# Changes to a nanobody against the PqqA peptide chaperone

The target is the PqqA peptide chaperone from Campylobacterales, possibly a single domain of it.

Target sequence: MHKEKLIAVNNHFQLQFEKAQDCFVLLYPEGMVQLNQSAGEIMNQCDGTKNFNQIVETLEKKFDMSGLEKDVEAFFTEAFERKWVNYVD

Starting nanobody, numbered sequentially along the chain: ELQLVESGGGLVQAGGSLTVSCAASGRTFMIDAWGWSRQAPGKERELVAVIEFFGRADYADTVKGRFTISRDNAKNTLYLQMNSLKPEDTAMYYCAARTFYLDDKTYWGQGTQVTVSG

Backbone model:
Amino acid sequence: MHKEKLIAVNNHFQLQFEKAQDCFVLLYPEGMVQLNQSAGEIMNQCDGTKNFNQIVETLEKKFDMSGLEKDVEAFFTEAFERKWVNYVD
Amino acid sequence: ELQLVESGGGLVQAGGSLTVSCAASGRTFMIDAWGWSRQAPGKERELVAVIEFFGRADYADTVKGRFTISRDNAKNTLYLQMNSLKPEDTAMYYCAARTFYLDDKTYWGQGTQVTVSG
Repeated sequence: MHKEKLIAVNNHFQLQFEKAQDCFVLLYPEGMVQLNQSAGEIMNQCDGTKNFNQIVETLEKKFDMSGLEKDVEAFFTEAFERKWVNYVD
Repeated sequence: ELQLVESGGGLVQAGGSLTVSCAASGRTFMIDAWGWSRQAPGKERELVAVIEFFGRADYADTVKGRFTISRDNAKNTLYLQMNSLKPEDTAMYYCAARTFYLDDKTYWGQGTQVTVSG
């Protein structure tokens, strides 16, 4: 993982908050993926303006937590494999 | 694989208090929904309490006001503080978790027995 590069939701998907479901979803041409609360919160930070460390810091501040590095890294391992996110050069 | 191990069960008198714990190990990345269910002999397993990764908690009506769920994400440990215990709280208490990874899989522990006498 390239922790210094900026991370964005892959253009194949559109991240959207669904009020009726009270969750974020990833929309794509063939369907959608419902996100758990934690996955939705992380994906909502992937707007192409933040790298890994900045995303962790933002989440830790937002939720008054510490030590999220391992959890967020594990999430991105899966998210990159599923092509939900990509790097922005 | 995510592994859950409960502890802290035991025998307690009615009106008493007990804390049960659940330690997570293995693949512990972001347990999104983490909770307690219980099963009394001859009954179906029922949800007792659940807490989300960011702290939102929900309780069964039968325990609301008496039980408090909490989690320490840094230690990967879930707690259930049980106060004002009644004989009907006697059950095997199971820790259960769903991860932030979008599978529908629920991971279960082996259980810890809580027995309320009197």

All structures and binding effects described here are computed predictions, and none comes from an experiment.

1. With p.Phe53Asn + p.Phe100Val, the nanobody is predicted to bind more weakly than the starting design, which remains the current lead. CDR2 and CDR3 each lose an aromatic ring, and with it hydrophobic surface. Neither design docks convincingly, so no particular contact explains the result.

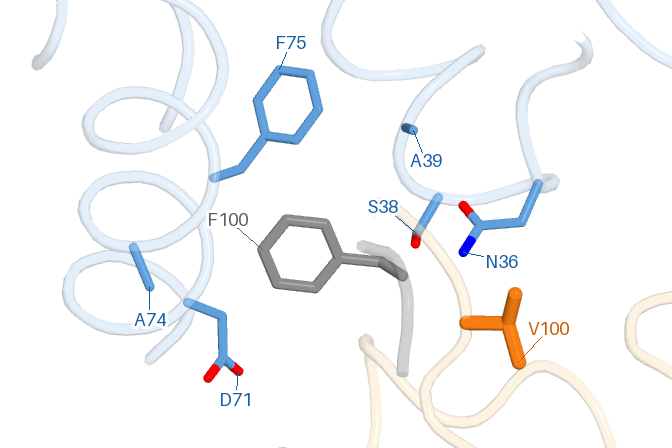
The p.Phe100Val change, with the old side chain gray, the new one orange and target residues, including Ala39 and Phe75, blue. Throughout, dashed lines are the polar contacts of just the one model drawn; only those that persist from model to model count as bonds in the text.

2. The CDR3 change p.Tyr101Asp leaves predicted binding about the same and is not kept. A short acid replaces an aromatic ring, but the binder still has no reliable placement from which to read contacts.

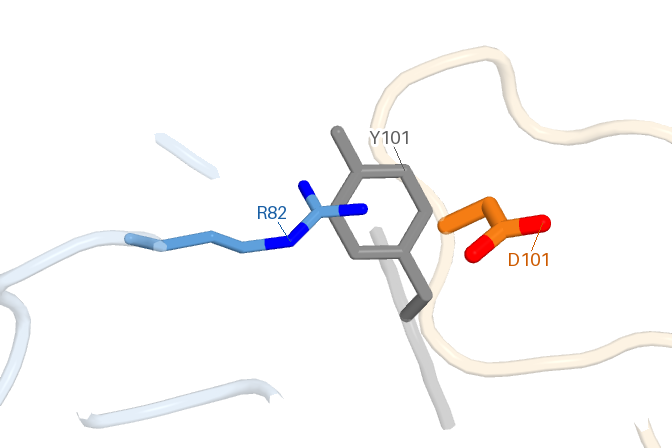
The p.Tyr101Asp change with target Arg82.

3. The change p.Leu102Lys is predicted to boost binding, and this variant becomes the current lead. The binder now takes up a defined position, with Lys102 in CDR3 lying against target Cys23 and Gln34 and forming a main-chain hydrogen bond with the Gln34 backbone. Leucine could make that bond too, so lysine's advantage may be a flexible side chain that better suits a partly polar strand.

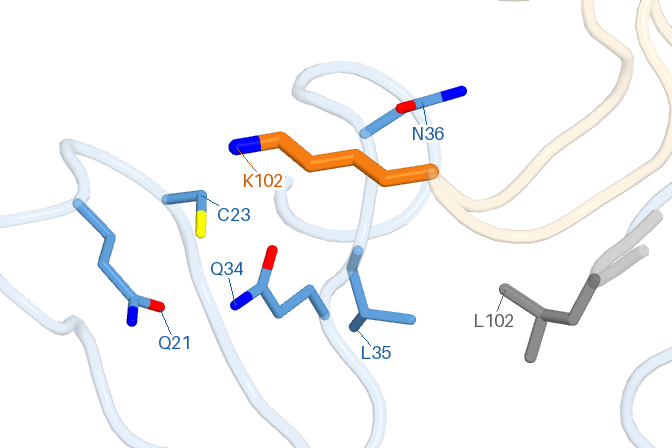
The p.Leu102Lys change with target Cys23, Gln34 and Asn36.

4. For p.Phe53Leu + p.Arg56Ser + p.Tyr101Arg, predicted binding is essentially unchanged, and the current lead stands. In CDR2, Leu53 keeps the ring's contacts with target Leu68 and Asp71, while Ser56 gives up a salt bridge to target Asp22. Arg101 puts a positive charge near target Arg82, to which the tyrosine was hydrogen bonded. These apparent losses do not explain the even outcome, although a new contact between binder Phe54 and target Leu68 may compensate.

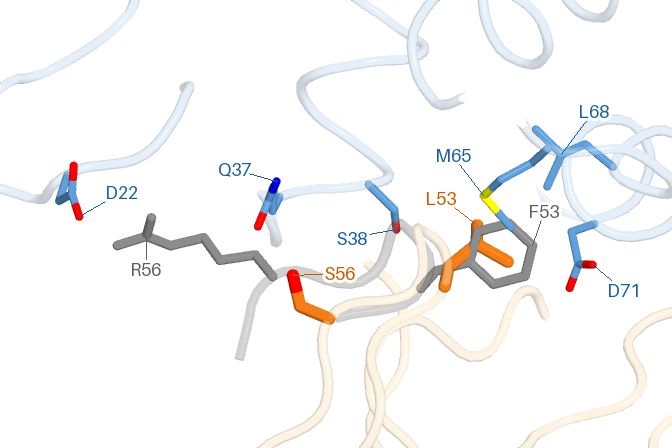
The p.Phe53Leu + p.Arg56Ser changes with target Asp22, Gln37, Leu68 and Asp71.

5. The variant p.Ile31Leu + p.Asp103Glu is predicted to bind more tightly and takes over as the current lead. Position 31 in CDR1 makes no lasting contact before or after. In CDR3, Glu103 reaches target Gln34, which the shorter aspartate did not steadily touch, and binder Phe29 and Met30 gain contacts with target Ala74 and Ser38, respectively. Extra reach is a plausible cause, but neither change is tested alone.

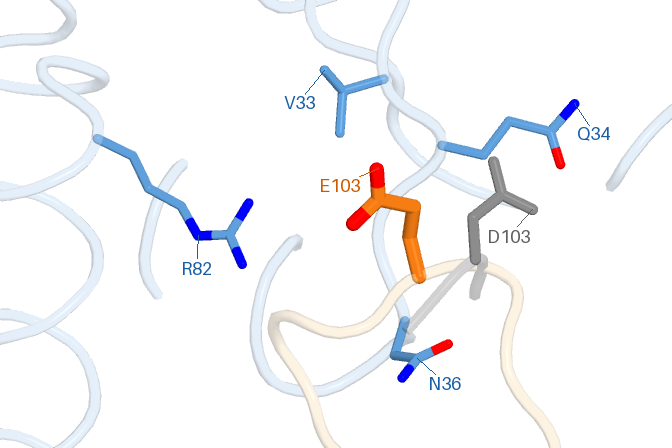
The p.Asp103Glu change with target Val33, Gln34 and Asn36.

6. Together, p.Ala33Thr + p.Thr99Gly are predicted to diminish binding sharply, and the variant is dropped. In the current lead, binder Ala33 has no steady partner, while Thr99 makes a backbone hydrogen bond to target Asn36. The variant has no dependable binding position. Glycine may loosen CDR3, though the pair's effects cannot be separated here.

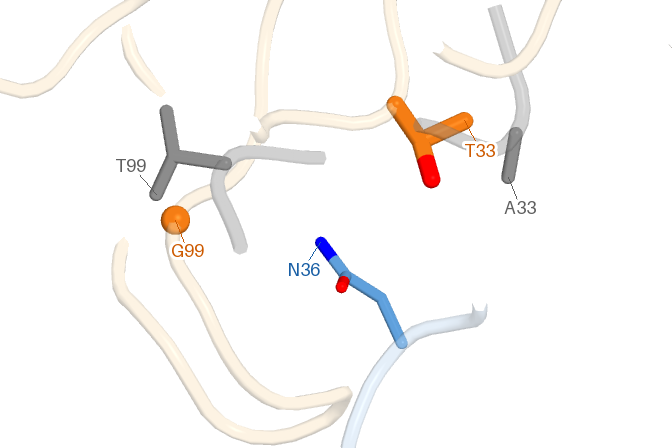
The p.Ala33Thr + p.Thr99Gly changes with target Asn36.

7. With p.Asp32His + p.Lys102Val, the binder is predicted to bind more weakly, so neither change is kept. Asp32 in CDR1 hydrogen bonds to both the backbone and side chain of target Ser38, near a helix start, where a negative charge is often favorable. His32 bonds to target Asn36 instead, and binder Thr99 loses its bond to that residue. Position 102 only grazes the target in either design, which points tentatively to the histidine.

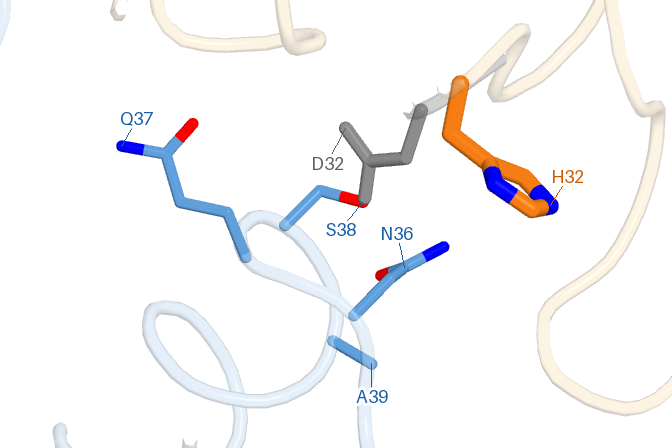
The p.Asp32His change with target Asn36, Gln37 and Ser38.

8. The combination p.Phe53Leu + p.Phe100Ile + p.Tyr101Val is predicted to bind about as tightly as the current lead and is not adopted. Binder Leu53 lets go of target Leu68, which binder Phe54 picks up. In CDR3, Ile100 retains target Ala39 and Phe75 and adds Glu78, Trp84 and a backbone bond with Asn36. Binder Val101 touches target Val33 as well as Trp84. Gains and losses may cancel.

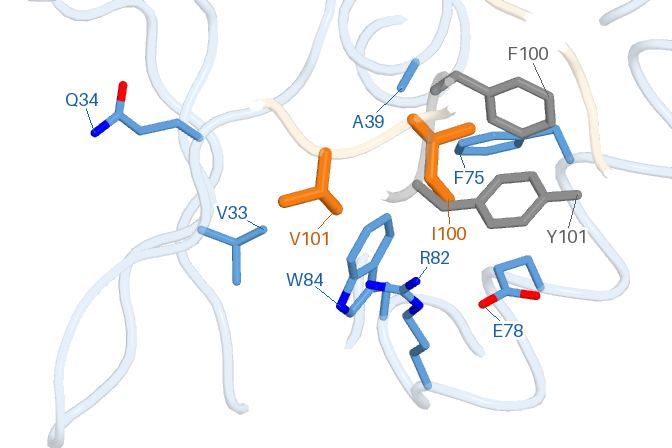
The p.Phe100Ile + p.Tyr101Val changes with target Val33, Phe75 and Trp84.

9. The variant p.Phe29Lys + p.Asp32Ala + p.Phe53Asn is predicted to bind far more weakly and is discarded. It removes the Phe29 ring from target Ala74, the Asp32 carboxylate from target Ser38, and the Phe53 ring from target Ser38, Leu68 and Asp71. No convincing complex remains, perhaps because CDR1 and CDR2 lose their footing together.

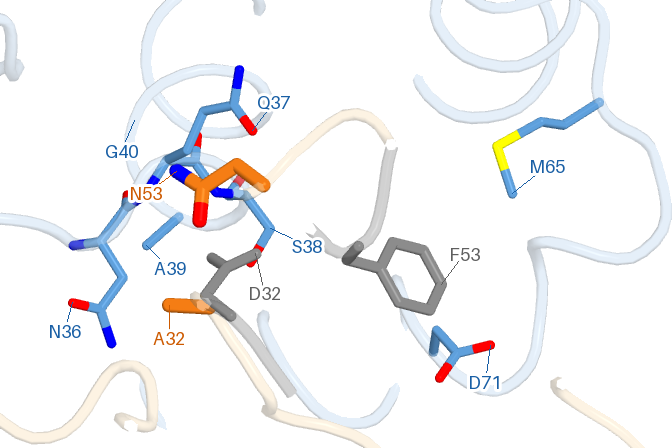
The p.Asp32Ala + p.Phe53Asn changes with target Asn36, Ser38 and Asp71.

10. Introducing p.Phe100Val + p.Tyr101Thr makes little difference to predicted binding, and the current lead stays. Binder Val100 loses target Ala39, keeps Phe75, and gains Trp84 and a backbone bond with Asn36. Binder Thr101 adds target Val33, and binder Asp104 forms a salt bridge with target Arg82. These additions may offset the smaller side chain at position 100.

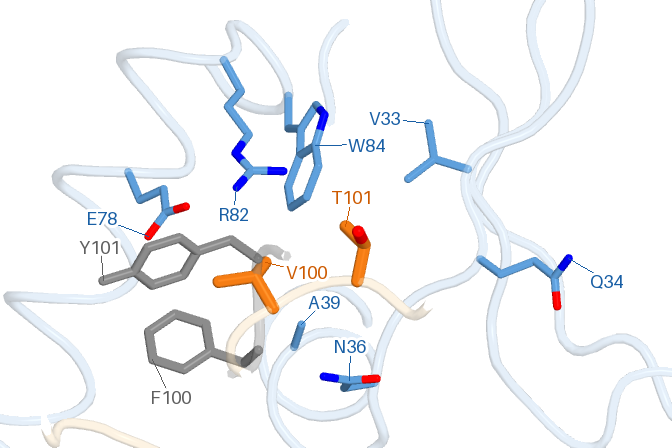
The p.Phe100Val + p.Tyr101Thr changes with target Val33, Asn36 and Trp84.

11. On its own, p.Phe100Ile is predicted to diminish binding and is set aside. Isoleucine keeps target Phe75 and gains Glu78 and backbone bonding to Asn36, but loses Ala39. The flat ring probably fits better between these target helices, which suggests that the accompanying changes in variant 8 made up for its absence.

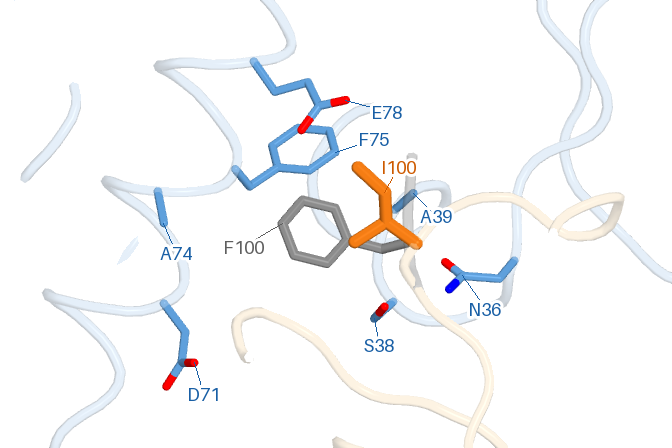
The p.Phe100Ile change with target Asn36, Ala39, Phe75 and Glu78.

12. The CDR2 change p.Gly55Ala is predicted to diminish binding greatly and is not retained. Gly55 has no persistent contact with the target, yet adding a methyl group leaves the binder without a reliable placement. Contacts do not explain this; the loop may need a backbone conformation that only glycine adopts easily.

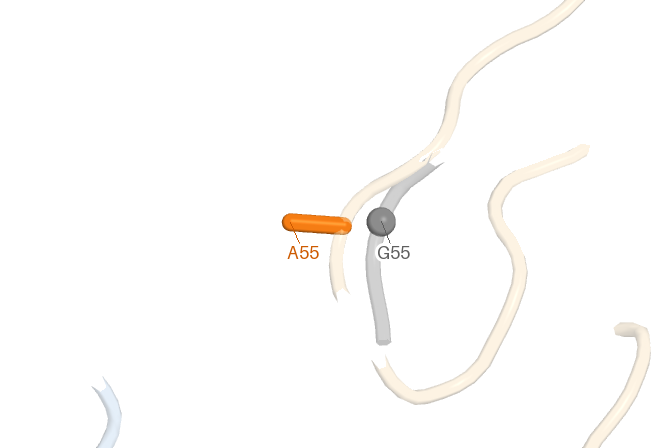
The p.Gly55Ala change, with no target residue near enough to draw.

13. With p.Glu52Asn + p.Arg98Leu + p.Phe100Asn, the nanobody is predicted to bind much more weakly, leaving the current lead in place. Beforehand, binder Glu52 rests against target Gln37, binder Arg98 brushes target Asn36, and binder Phe100 meets target Ala39 and Phe75. Afterwards, the docking is uncertain. A polar amide facing that hydrophobic patch is a likely cost, though the other changes may contribute.

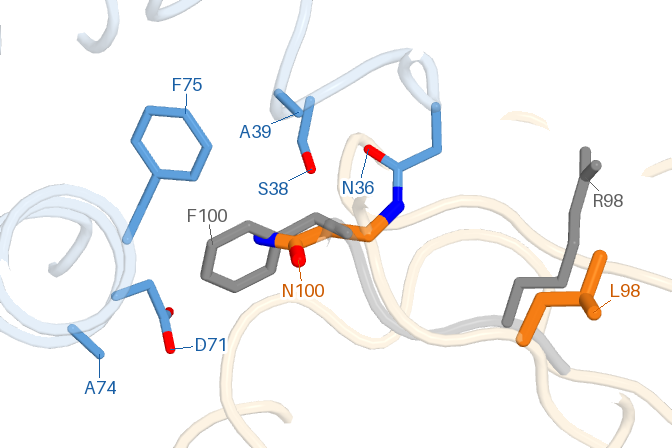
The p.Arg98Leu + p.Phe100Asn changes with target Asn36, Ala39 and Phe75.

14. The set p.Asp32Ser + p.Phe53Tyr + p.Arg98Tyr is predicted to diminish binding and is not carried forward. The binder shifts, and its Tyr53 gains target Met65 and a hydrogen bond to target Asp71, while position 98 stays marginal. However, binder Ser32 lacks the aspartate's bonds to target Ser38, and binder Met30 leaves target Ser38 and Ile42. The losses along that helix may outweigh the new contacts.

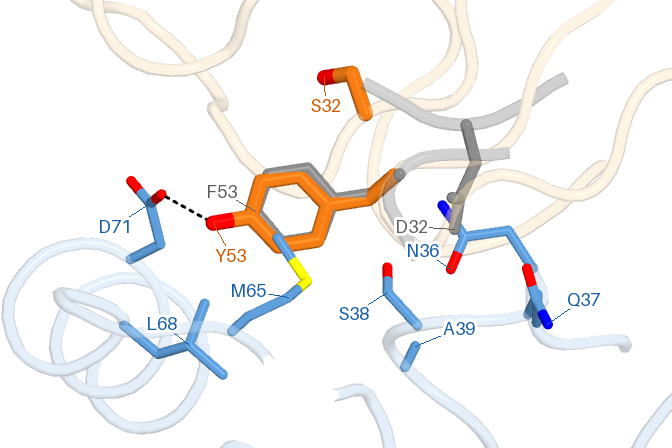
The p.Asp32Ser + p.Phe53Tyr changes with target Ser38, Met65 and Asp71.

15. The variant p.Met30Ser + p.Ala33Thr + p.Tyr101Val is predicted to bind far more tightly and becomes the current lead. In CDR1, Ser30 hydrogen bonds to target Asp71 and gives up methionine's contacts with target Ser38 and Ile42, which binder Leu31 takes over. Unlike alanine, Thr33 hydrogen bonds to target Asn36, while binder Asp32 loses some of its contacts. In CDR3, Val101 keeps target Trp84 and adds Val33. CDR1 seems to settle into a better fit, but no single change can take the credit. Thr33 also appears in variant 6, making Gly99 the likelier problem there.

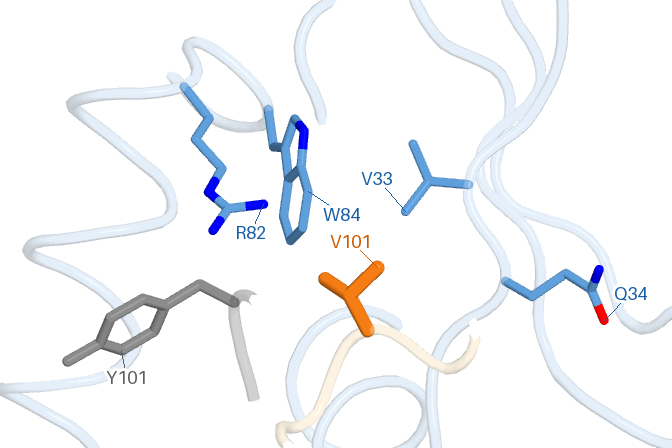
The p.Tyr101Val change with target Val33, Gln34, Arg82 and Trp84.

16. In this new background, p.Phe100Ile is predicted to diminish binding, so phenylalanine stays. Both residues contact target Ala39, Phe75, Glu78 and Trp84 and pair with the Asn36 backbone, so the local partners do not explain the difference. The ring may fill the space better. Further away, binder Glu52 loses its bond to target Gln37, and binder Phe54 cedes target Leu68 to its neighbor Phe53.

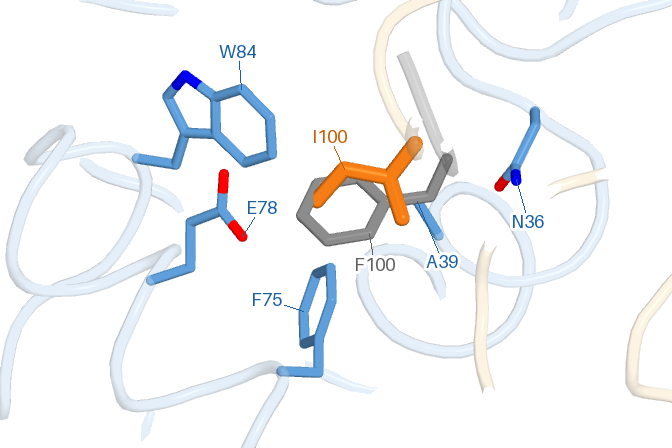
The p.Phe100Ile change with target Ala39, Phe75, Glu78 and Trp84.

The best design overall is variant 15, which carries p.Met30Ser + p.Ile31Leu + p.Ala33Thr + p.Tyr101Val + p.Leu102Lys + p.Asp103Glu. It has a confidently modelled interface and is predicted to bind far more tightly than the starting nanobody.

Final sequence: ELQLVESGGGLVQAGGSLTVSCAASGRTFSLDTWGWSRQAPGKERELVAVIEFFGRADYADTVKGRFTISRDNAKNTLYLQMNSLKPEDTAMYYCAARTFVKEDKTYWGQGTQVTVSG

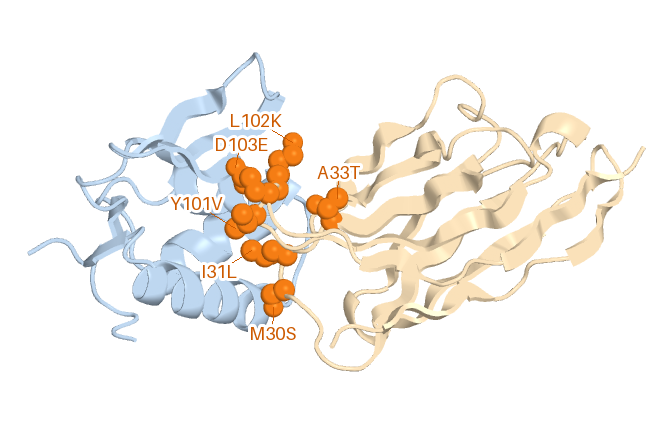
The whole final complex, with the target pale blue, the binder pale orange and side chains that differ from the start as orange spheres.

In CDR3, the predictions favor an aromatic Phe100 against target Ala39, Phe75, Glu78 and Trp84. Position 101 appears more tolerant, with a compact valine fitting against target Val33 and Trp84. Long polar residues, Lys102 and Glu103, suit the target strand at Gln34, and Lys102 is the only gain shown by a lone change.

In CDR1, they favor small hydroxyl side chains at 30 and 33, bonding to target Asp71 and Asn36, with hydrophobic Leu31 against target Ile42 and Phe75. In CDR2, Glu52 bonds to target Gln37, Phe53 meets target Ser38 and Asp71, and Phe54, which is never varied, covers the hydrophobic target patch of Ile42, Leu59, Phe63, Met65 and Leu68.

The predictions argue most directly against replacing binder Gly55 or trading Phe100 for isoleucine. On evidence from combined changes only, they also discourage glycine at 99, asparagine at 53 or 100, and the loss of Asp32.